# Tuning a nanobody against PqqD

A glutamate on a helix of the target meets three residues of the starting nanobody, through a salt bridge and hydrogen bonds. That target is PqqD, the peptide chaperone of pyrroloquinoline quinone biosynthesis, from candidate-phyla bacteria.

Target sequence: MSAVSPDNRPRLAPKARLRWDRKAARYMLLYPERGLVLNATAADVVQLCTGEHTVGVIVERLTAKYAAQPREAIEQEVLTFLTRMAERGLIRNGDD

Starting nanobody: DVQLVESGGGLVQAGGSLRVSCAASGRTSDLDVMGWFRQAPGKEREFVAAIRLSTGNTYYADSVKGRFTISRDSAKNTVYLQMNSLKPEDTAVYYCAADELHILINSPSLREAEYWGQGTQVTVSS

Modelled complex:
């Protein structure tokens, strides 16, 4: 998936797992090659990457949570993040 | 892995300007977020500025907006922080931070970054 669109339904790839690191008090995305630190907002998005939600729905939920931020900025950041995840094989799209 | 080295810190009078740099080396091709935090003695690290490398979008703390500018030289994996109209309260150690997967929608977003530099001292005298 080279670019992610609002109609896609992202799902975390089978090789990847979201885990809370209690010692560091932060989320990690774990996969066989390594772990990656996620900030809290990125973790919120990954938790919604179940294949059940469109990117549009994910953006709307983040907009409700981060109401002080312009929706367009949130959408651009979410699409960029999901595209980078897809390029690394960490998410896939059932509708693509 | 990734190493971040800050440079360009120093002593400057209030109202003056200073430019600090952060050079990234190692496995830098996966980086997509770089930015700056600062820490005054006895205080927590405070977000200053960040840039999304793939889009060029920039983010600033309210306390520096309009005075500081973050920019990138992608050919050298270096980010810069141009600091104008400096105040004594800007005195701090300035730390470069970088991450591969981040969402930048609020000021503290980069606090959880994976990679950090050693810091460069900026001192603003009155």
């Amino acid at each position: 998936m080279s670019a992610v669109s609002p109609d896609n339904r992202p799902r975390l790839a089978p090789k990847a797992r979201l885990r809370w690191d209690r010692k560091a008090a932060r989320y990690m995305l774990l996969y066989p090659e390594r772990g990656l630190v996620l900030n809290a907002t990125a973790a919120d998005v990954v938790q919604l990457c179940t294949g059940e939600h469109t990117v549009g729905v994910i953006v709307e939920r983040l907009t409700a949570k981060y109401a002080a931020q312009p929706r367009e900025a949130i959408e651009q950041e979410v699409l960029t993040f999901l595209t980078r995840m897809a390029e690394r094989g960490l998410i896939r799209n059932g509708d693509d | 892995d990734v190493q971040l080295v800050e440079s360009g810190g120093g002593l400057v009078q209030a109202g003056g300007s200073l430019r600090v740099s952060c050079a990234a080396s190692g496995r830098t091709s996966d980086l997509d977020v770089m930015g700056w935090f600062r820490q005054a003695p006895g205080k927590e690290r405070e977000f200053v500025a960040a840039i999304r490398l793939s889009t060029g979008n920039t983010y600033y703390a309210d306390s520096v907006k309009g005075r500081f500018t973050i920019s990138r030289d992608s050919a050298k994996n270096t980010v810069y922080l141009q600091m104008n109209s400096l105040k004594p309260e800007d005195t701090a150690v300035y730390y470069c931070a970088a991450d591969e997967l981040h969402i930048l929608i609020n000021s503290p977003s980069l606090r959880e970054a994976e990679y950090w530099g050693q810091g460069t001292q900026v001192t603003v005298s009155s």

Nothing here is measured in a lab: the structures are predicted, and each effect is judged from the computed interface. Numbering runs sequentially along each chain, not by an antibody scheme. All mutations are in the binder's loops, CDR1 to CDR3, and each variant is built on and compared with the baseline, the best design so far.

## Variant 1

Q: What follows from H to Y at position 102, I to L at 103 and L to K at 104? In CDR3, H102 touches target N39, I103 packs against T41, A42, V45 and F81, and L104 makes a backbone hydrogen bond to E77.

A: The set is predicted to be damaging. The nanobody cannot be placed reliably, so contacts offer no explanation.

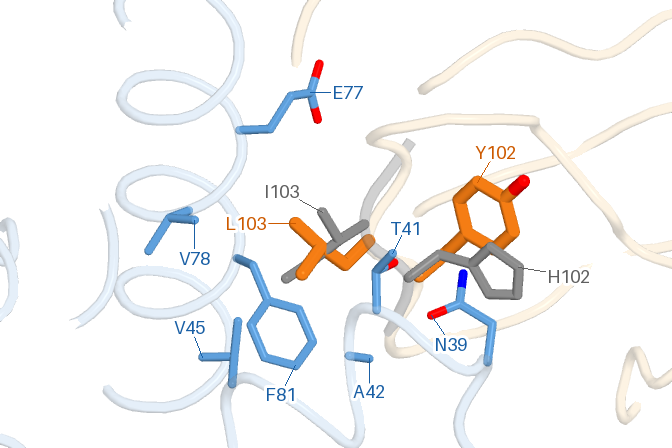
I to L at position 103 and H to Y at 102 near target N39 and F81, with old side chains gray, new ones orange and target residues blue. Dashes in these pictures mark polar contacts in a single prediction; the description keeps to bonds found in a majority of the models.

## Variant 2

Q: In CDR1, D30 and D32 form salt bridges with target R88 and R84, while CDR3's Y115 has no steady partner. What about D to Q at position 30, D to Y at 32 and Y to W at 115?

A: This is predicted to be damaging, and no dependable pose emerges. Removing two acids that face arginines is a plausible cause.

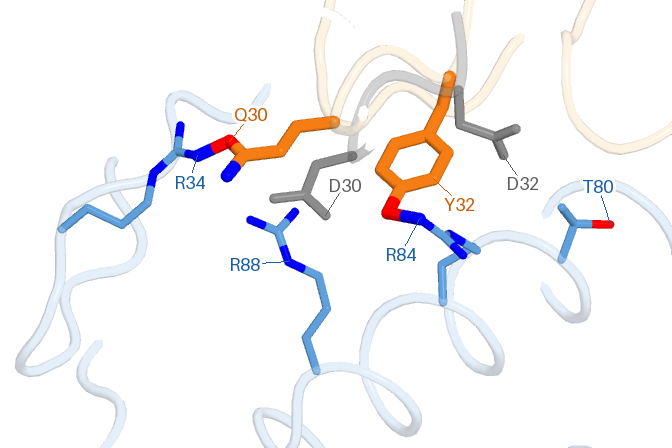
D to Q at position 30 and D to Y at 32, beside target R84 and R88.

## Variant 3

Q: How do L to G at position 101, H to M at 102 and L to I at 104 fare? L101 rests against target L36, L38, F81 and M85, H102 meets N39, and L104 bonds to E77.

A: They are predicted to be strongly advantageous and become the baseline. G101 only grazes the target, M102 keeps the N39 contact, and I104 adds packing against E77. Binder I103 also reaches target V78. Glycine may let the loop settle better, though no mutation is tested alone.

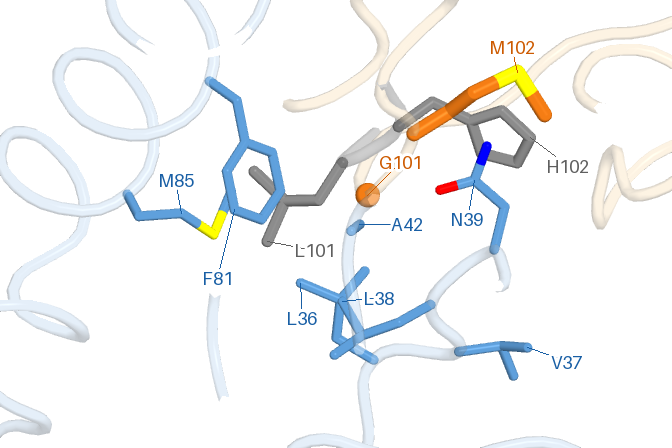
L to G at position 101 and H to M at 102, near target L36, N39 and F81.

## Variant 4

Q: Binder G101 skims target L36 and F81, and I104 lies against E77. What do G to L at position 101 and I to R at 104 do?

A: The pair is predicted to be severely damaging, leaving the placement uncertain. Restored bulk at 101 may crowd the loop, or arginine may fit poorly despite the nearby acid.

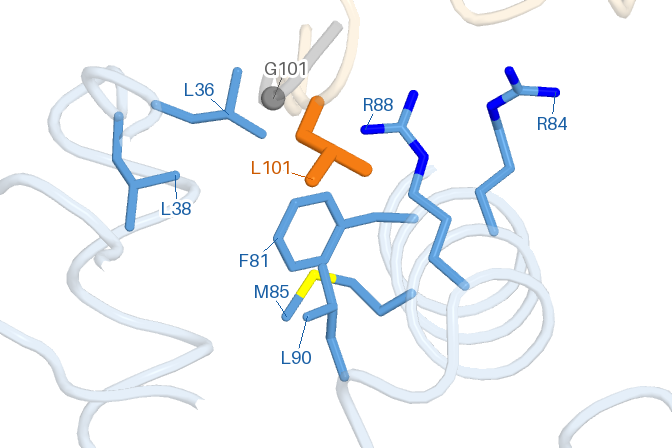
G to L at position 101, among target L36, L38, F81 and M85.

## Variant 5

Q: What comes of I to N at position 103 and I to H at 105? I103 nestles among target T41, A42, V45, V78 and F81, and I105 among T41, Y66, Q69 and I74.

A: The change is predicted to be highly damaging, with no convincing pose. Polar side chains probably suit these largely nonpolar surfaces poorly.

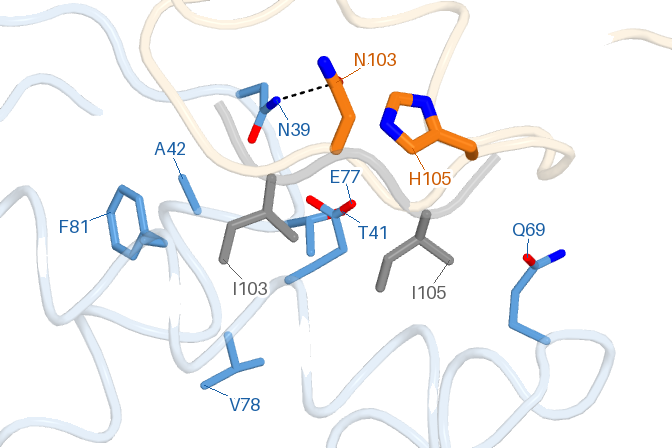
I to N at position 103 and I to H at 105, near target T41, Q69 and F81.

## Variant 6

Q: Binder M102 touches target N39, and I104 both packs and hydrogen bonds with E77. What about M to H at position 102 and I to P at 104?

A: This is predicted to be damaging. Both packing contacts survive, but the backbone bond to E77 disappears. Proline lacks an amide hydrogen to donate, which may explain the decline.

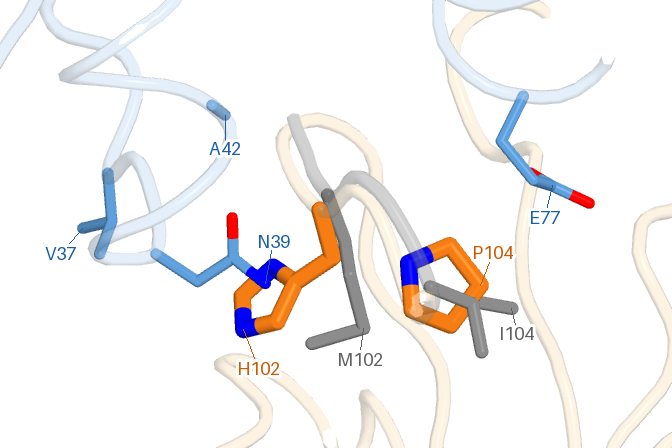
M to H at position 102 and I to P at 104, with target N39 and E77.

## Variant 7

Q: How do S to A at position 29, R to E at 52 and N to L at 57 fare? In CDR2, R52 pairs with target E77, while binder S29 and N57 brush R84 and Q76.

A: They are predicted to be severely damaging, and the complex is poorly defined. The charge reversal at 52 probably repels E77.

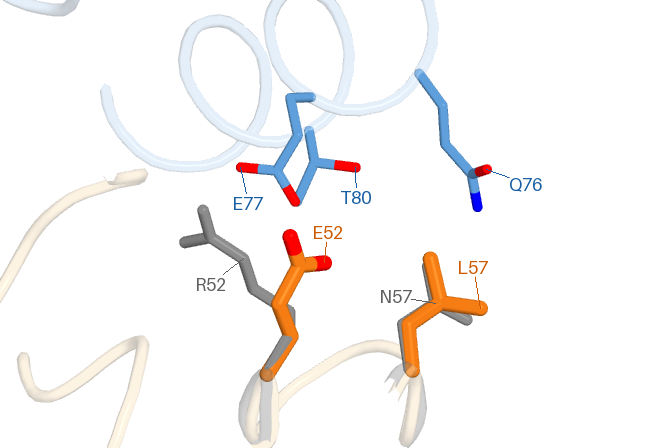
R to E at position 52 and N to L at 57, laid onto the earlier design's pose beside target Q76, E77 and T80.

## Variant 8

Q: Binder G101 lightly meets the target patch around L36, and S109 grazes N39. What do G to Y at position 101 and S to R at 109 do?

A: The variant is predicted to be highly damaging and yields no trustworthy pose. Either large side chain could disturb how CDR3 sits.

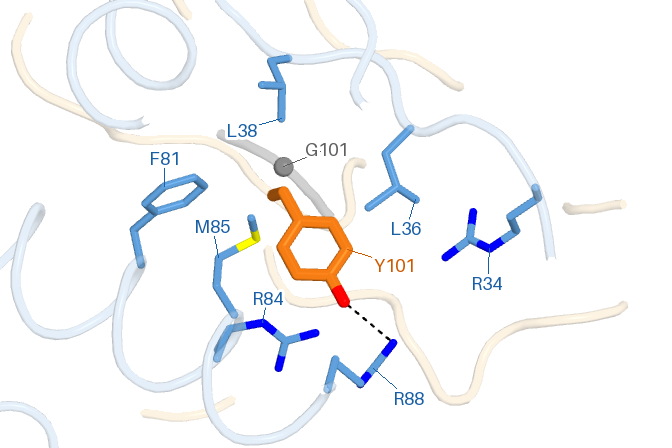
G to Y at position 101, near target L36, F81 and M85.

## Variant 9

Q: What follows from R to V at position 27, D to P at 32 and R to Y at 52? R27 lies against the like-charged target R34, while D32 and R52 pair with R84 and E77.

A: The set is predicted to be severely damaging, without a reliable placement. Losing two salt bridges probably outweighs any relief from repulsion.

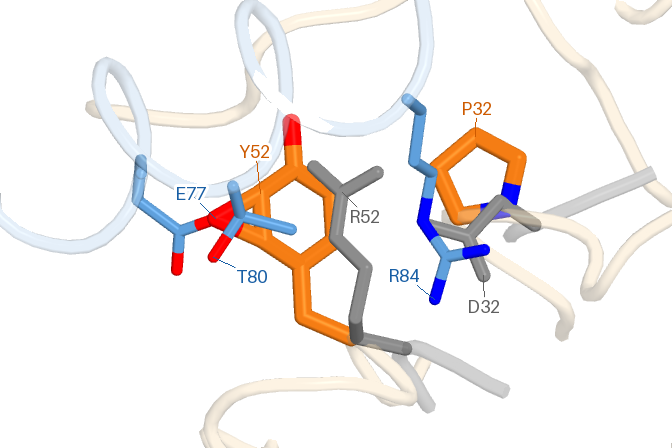
D to P at position 32 and R to Y at 52, with target E77, T80 and R84.

## Variant 10

Q: Binder G101 skims target L36, I103 packs against F81, and I104 bonds to E77. What about G to L at position 101 and I to P at both 103 and 104?

A: This is predicted to be highly damaging, and no clear pose results. Adjacent prolines may distort a backbone that bonds to the target, and leucine may add crowding.

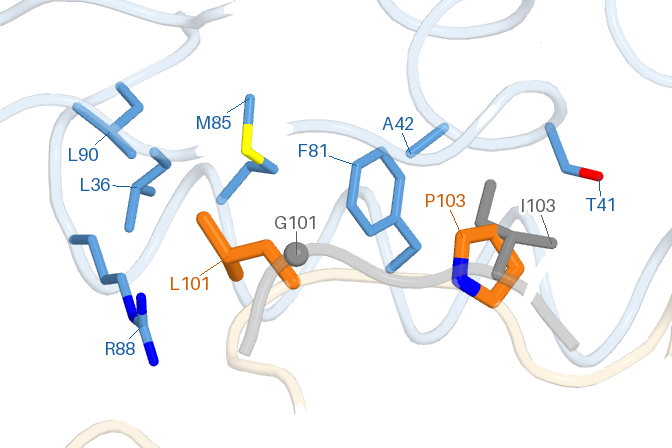
I to P at position 103 and G to L at 101, near target L36, T41 and F81.

## Variant 11

Q: What comes of D to E at position 30, E to V at 112 and A to K at 113? D30 bridges target R34 and R88, E112 contacts R26, N39 and A40, and A113 grazes R26.

A: The mutations are predicted to be damaging. The pose shifts, E30 keeps only the R88 bridge, V112 hardly reaches R26, and K113 has no steady partner. The lost polar contacts probably contribute.

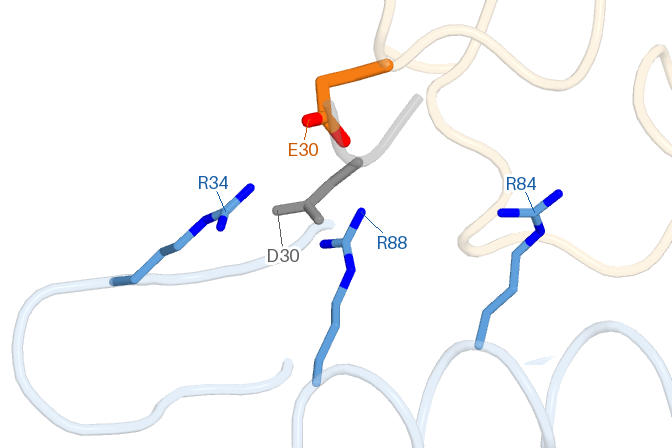
D to E at position 30, beside target R34, R84 and R88.

## Variant 12

Q: Binder G101 and A113 brush target L36 and R26, and E114 rests on V37. How do G to S at position 101, A to D at 113 and E to D at 114 fare?

A: They are predicted to be damaging. S101 packs against L36, D113 still grazes R26, and D114 loses V37. The shorter acid may fall out of reach, or even serine may be too large at 101.

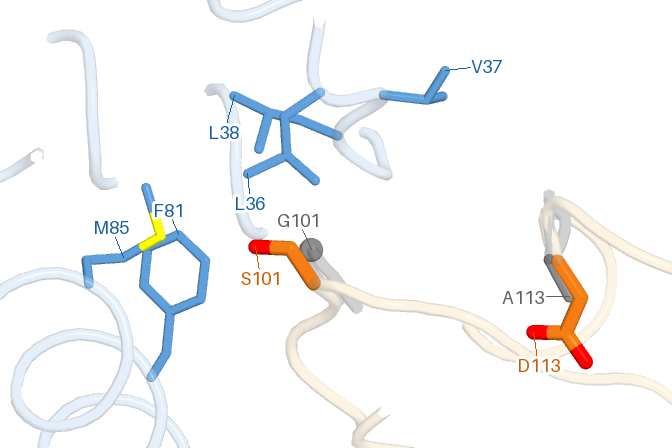
G to S at position 101 and A to D at 113, with target L36, V37 and F81.

## Variant 13

Q: What do S to R at position 29, D to Y at 30 and R to S at 52 do? S29 skims target R84, D30 pairs with R34 and R88, and R52 with E77.

A: The combination is predicted to be damaging. R29 only brushes R84, Y30 packs against R88, and S52 scarcely reaches E77, which binder I104 also releases. The missing salt bridges seem to outweigh new contacts from binder L31 and T55.

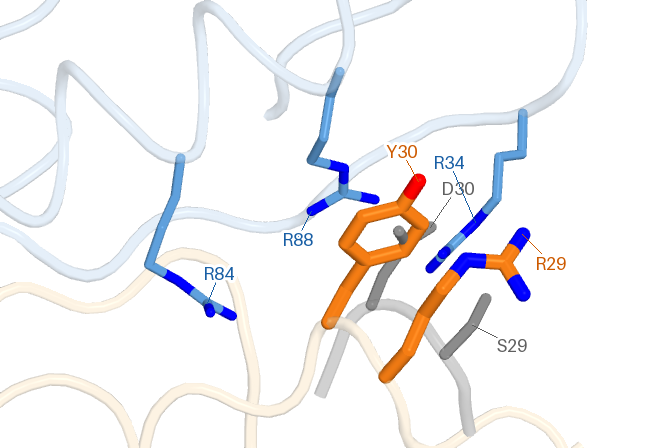
D to Y at position 30 and S to R at 29, near target R34, R84 and R88.

## Variant 14

Q: Binder Y59 hydrogen bonds to target E77, and S109 grazes N39. What about Y to I at position 59 and S to G at 109?

A: This is predicted to be damaging. G109 stays near N39, but I59 loses E77. The absent hydroxyl is a likely reason, although glycine may also loosen CDR3.

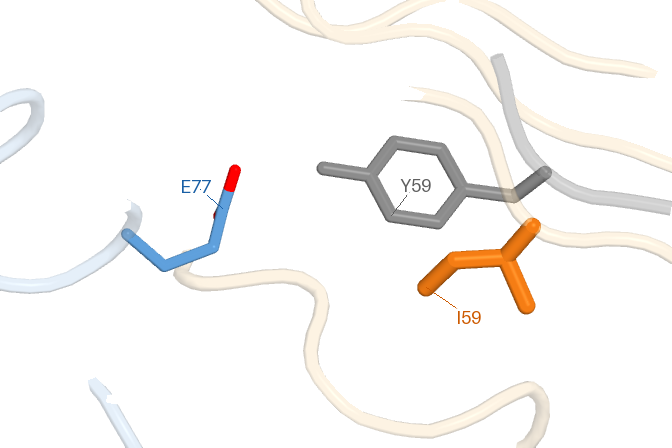
Y to I at position 59, with target E77.

## Variant 15

Q: What follows from I to V at position 103 and R to A at 111? I103 makes a backbone bond to target N39 and packs among T41, A42, V45, V78 and F81, while R111 has no steady contact.

A: The pair is predicted to be advantageous and becomes the baseline. V103 gives up V45 and V78 but adds a backbone bond to T41. The smaller residue may seat the backbone closer, though A111, still without a partner, could help indirectly.

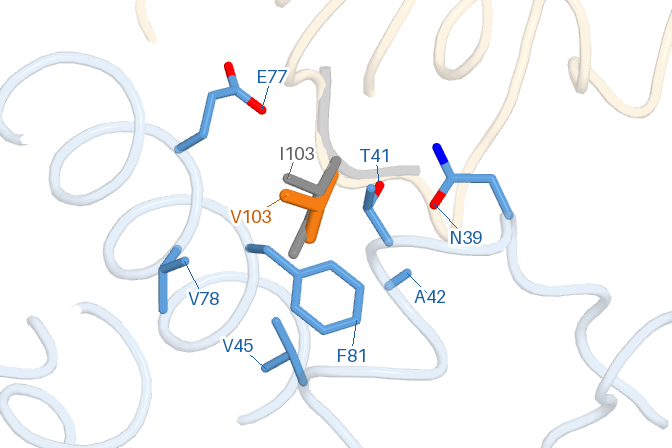
I to V at position 103, among target N39, T41, A42 and F81.

## Variant 16

Q: Binder T55 brushes target T80, and P108 has no lasting contact. What comes of T to S at position 55 and P to A at 108?

A: The pair is predicted to be tolerated, with essentially no change, so the baseline stays. Neither new residue engages the target, suggesting that both positions are peripheral.

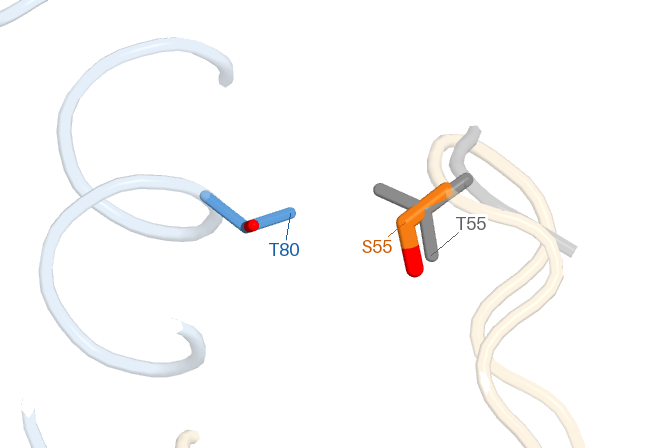
T to S at position 55, with target T80.

## Variant 17

Q: How do D to N at position 99 and E to G at 100 fare? D99 grazes target V37, while E100 bridges R34 and R88 and leans on L36.

A: They are predicted to be severely damaging. Neither replacement holds a contact, and the nanobody shifts. E100 probably anchors CDR3 to the two arginines, though D99 may matter too.

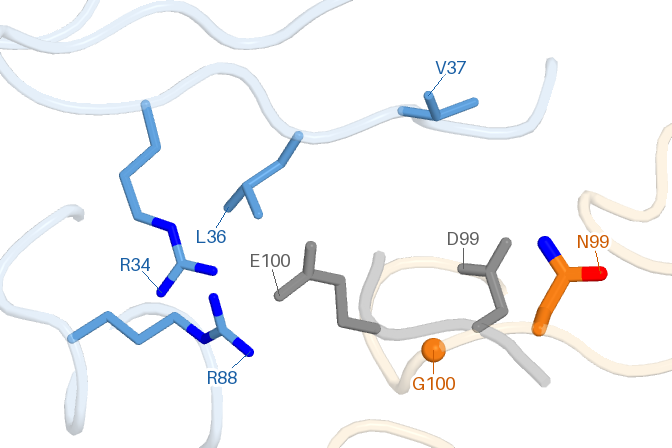
E to G at position 100 and D to N at 99, near target R34, L36 and R88.

## Variant 18

Q: Binder L31 skims target R84, and G101 the patch around L36. What do L to Y at position 31 and G to Y at 101 do?

A: The variant is predicted to be highly damaging. Y31 merely brushes R84, and Y101 packs against target L36, M85 and L90, while binder D30 loses its bridge to R34. The ring at 101 may gain contacts by displacing more useful ones.

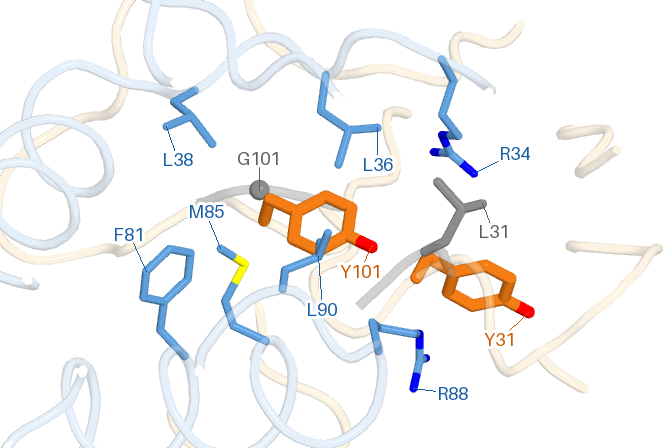
G to Y at position 101 and L to Y at 31, with target L36, M85 and L90.

## Variant 19

Q: What about V to P at position 103 and I to G at 104? V103 makes backbone bonds to target N39 and T41, and I104 packs and bonds with E77.

A: This is predicted to be severely damaging. P103 keeps its packing and reaches E77 but loses the T41 bond, while G104 retains only its backbone bond. Those losses, or altered loop geometry, may be responsible.

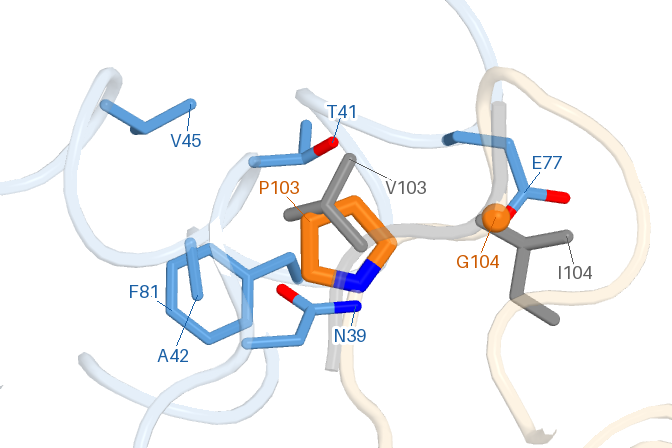
V to P at position 103 and I to G at 104, near target N39, T41 and E77.

## The final design

Variant 15 is the best overall. It carries L to G at position 101, H to M at 102, I to V at 103, L to I at 104 and R to A at 111. Together these are predicted to be strongly advantageous over the start, with moderate confidence in the modelled interface.

Final nanobody: DVQLVESGGGLVQAGGSLRVSCAASGRTSDLDVMGWFRQAPGKEREFVAAIRLSTGNTYYADSVKGRFTISRDSAKNTVYLQMNSLKPEDTAVYYCAADEGMVIINSPSLAEAEYWGQGTQVTVSS

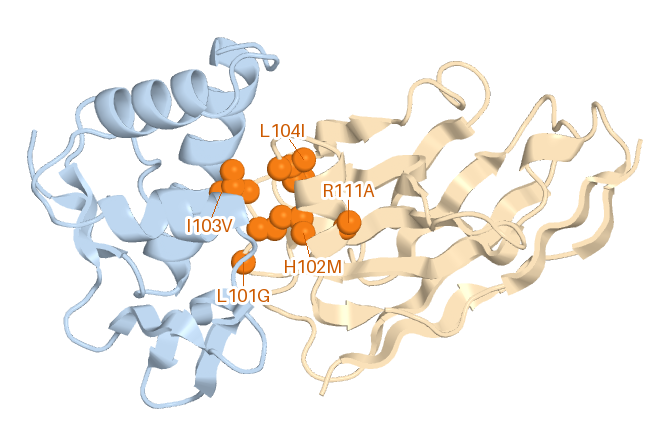
The final complex, with the target pale blue, the binder pale orange and side chains that differ from the start as orange spheres.

## What this target wants

Every variant combines mutations, so preferences at single positions are inferences.

In CDR3, the predictions favor glycine at 101 followed by nonpolar side chains: methionine at 102 beside target N39, valine at 103 against T41, A42 and F81, isoleucine at 104 on E77, and isoleucine at 105 by Y66 and I74. Backbone hydrogen bonds from 103 and 104 appear to secure this stretch.

Around it, they favor complementary charges. Binder D30, D32 and E100 face the target's R34, R84 and R88, while binder R52 and Y59 offer target E77 a positive charge and a hydroxyl. Glutamates at 112 and 114 reach the edge of the site near target N39 and V37.

The predictions disfavor bulk at 101, proline at 103 or 104, polar residues at 103 and 105, and removing or reversing the charges that form salt bridges.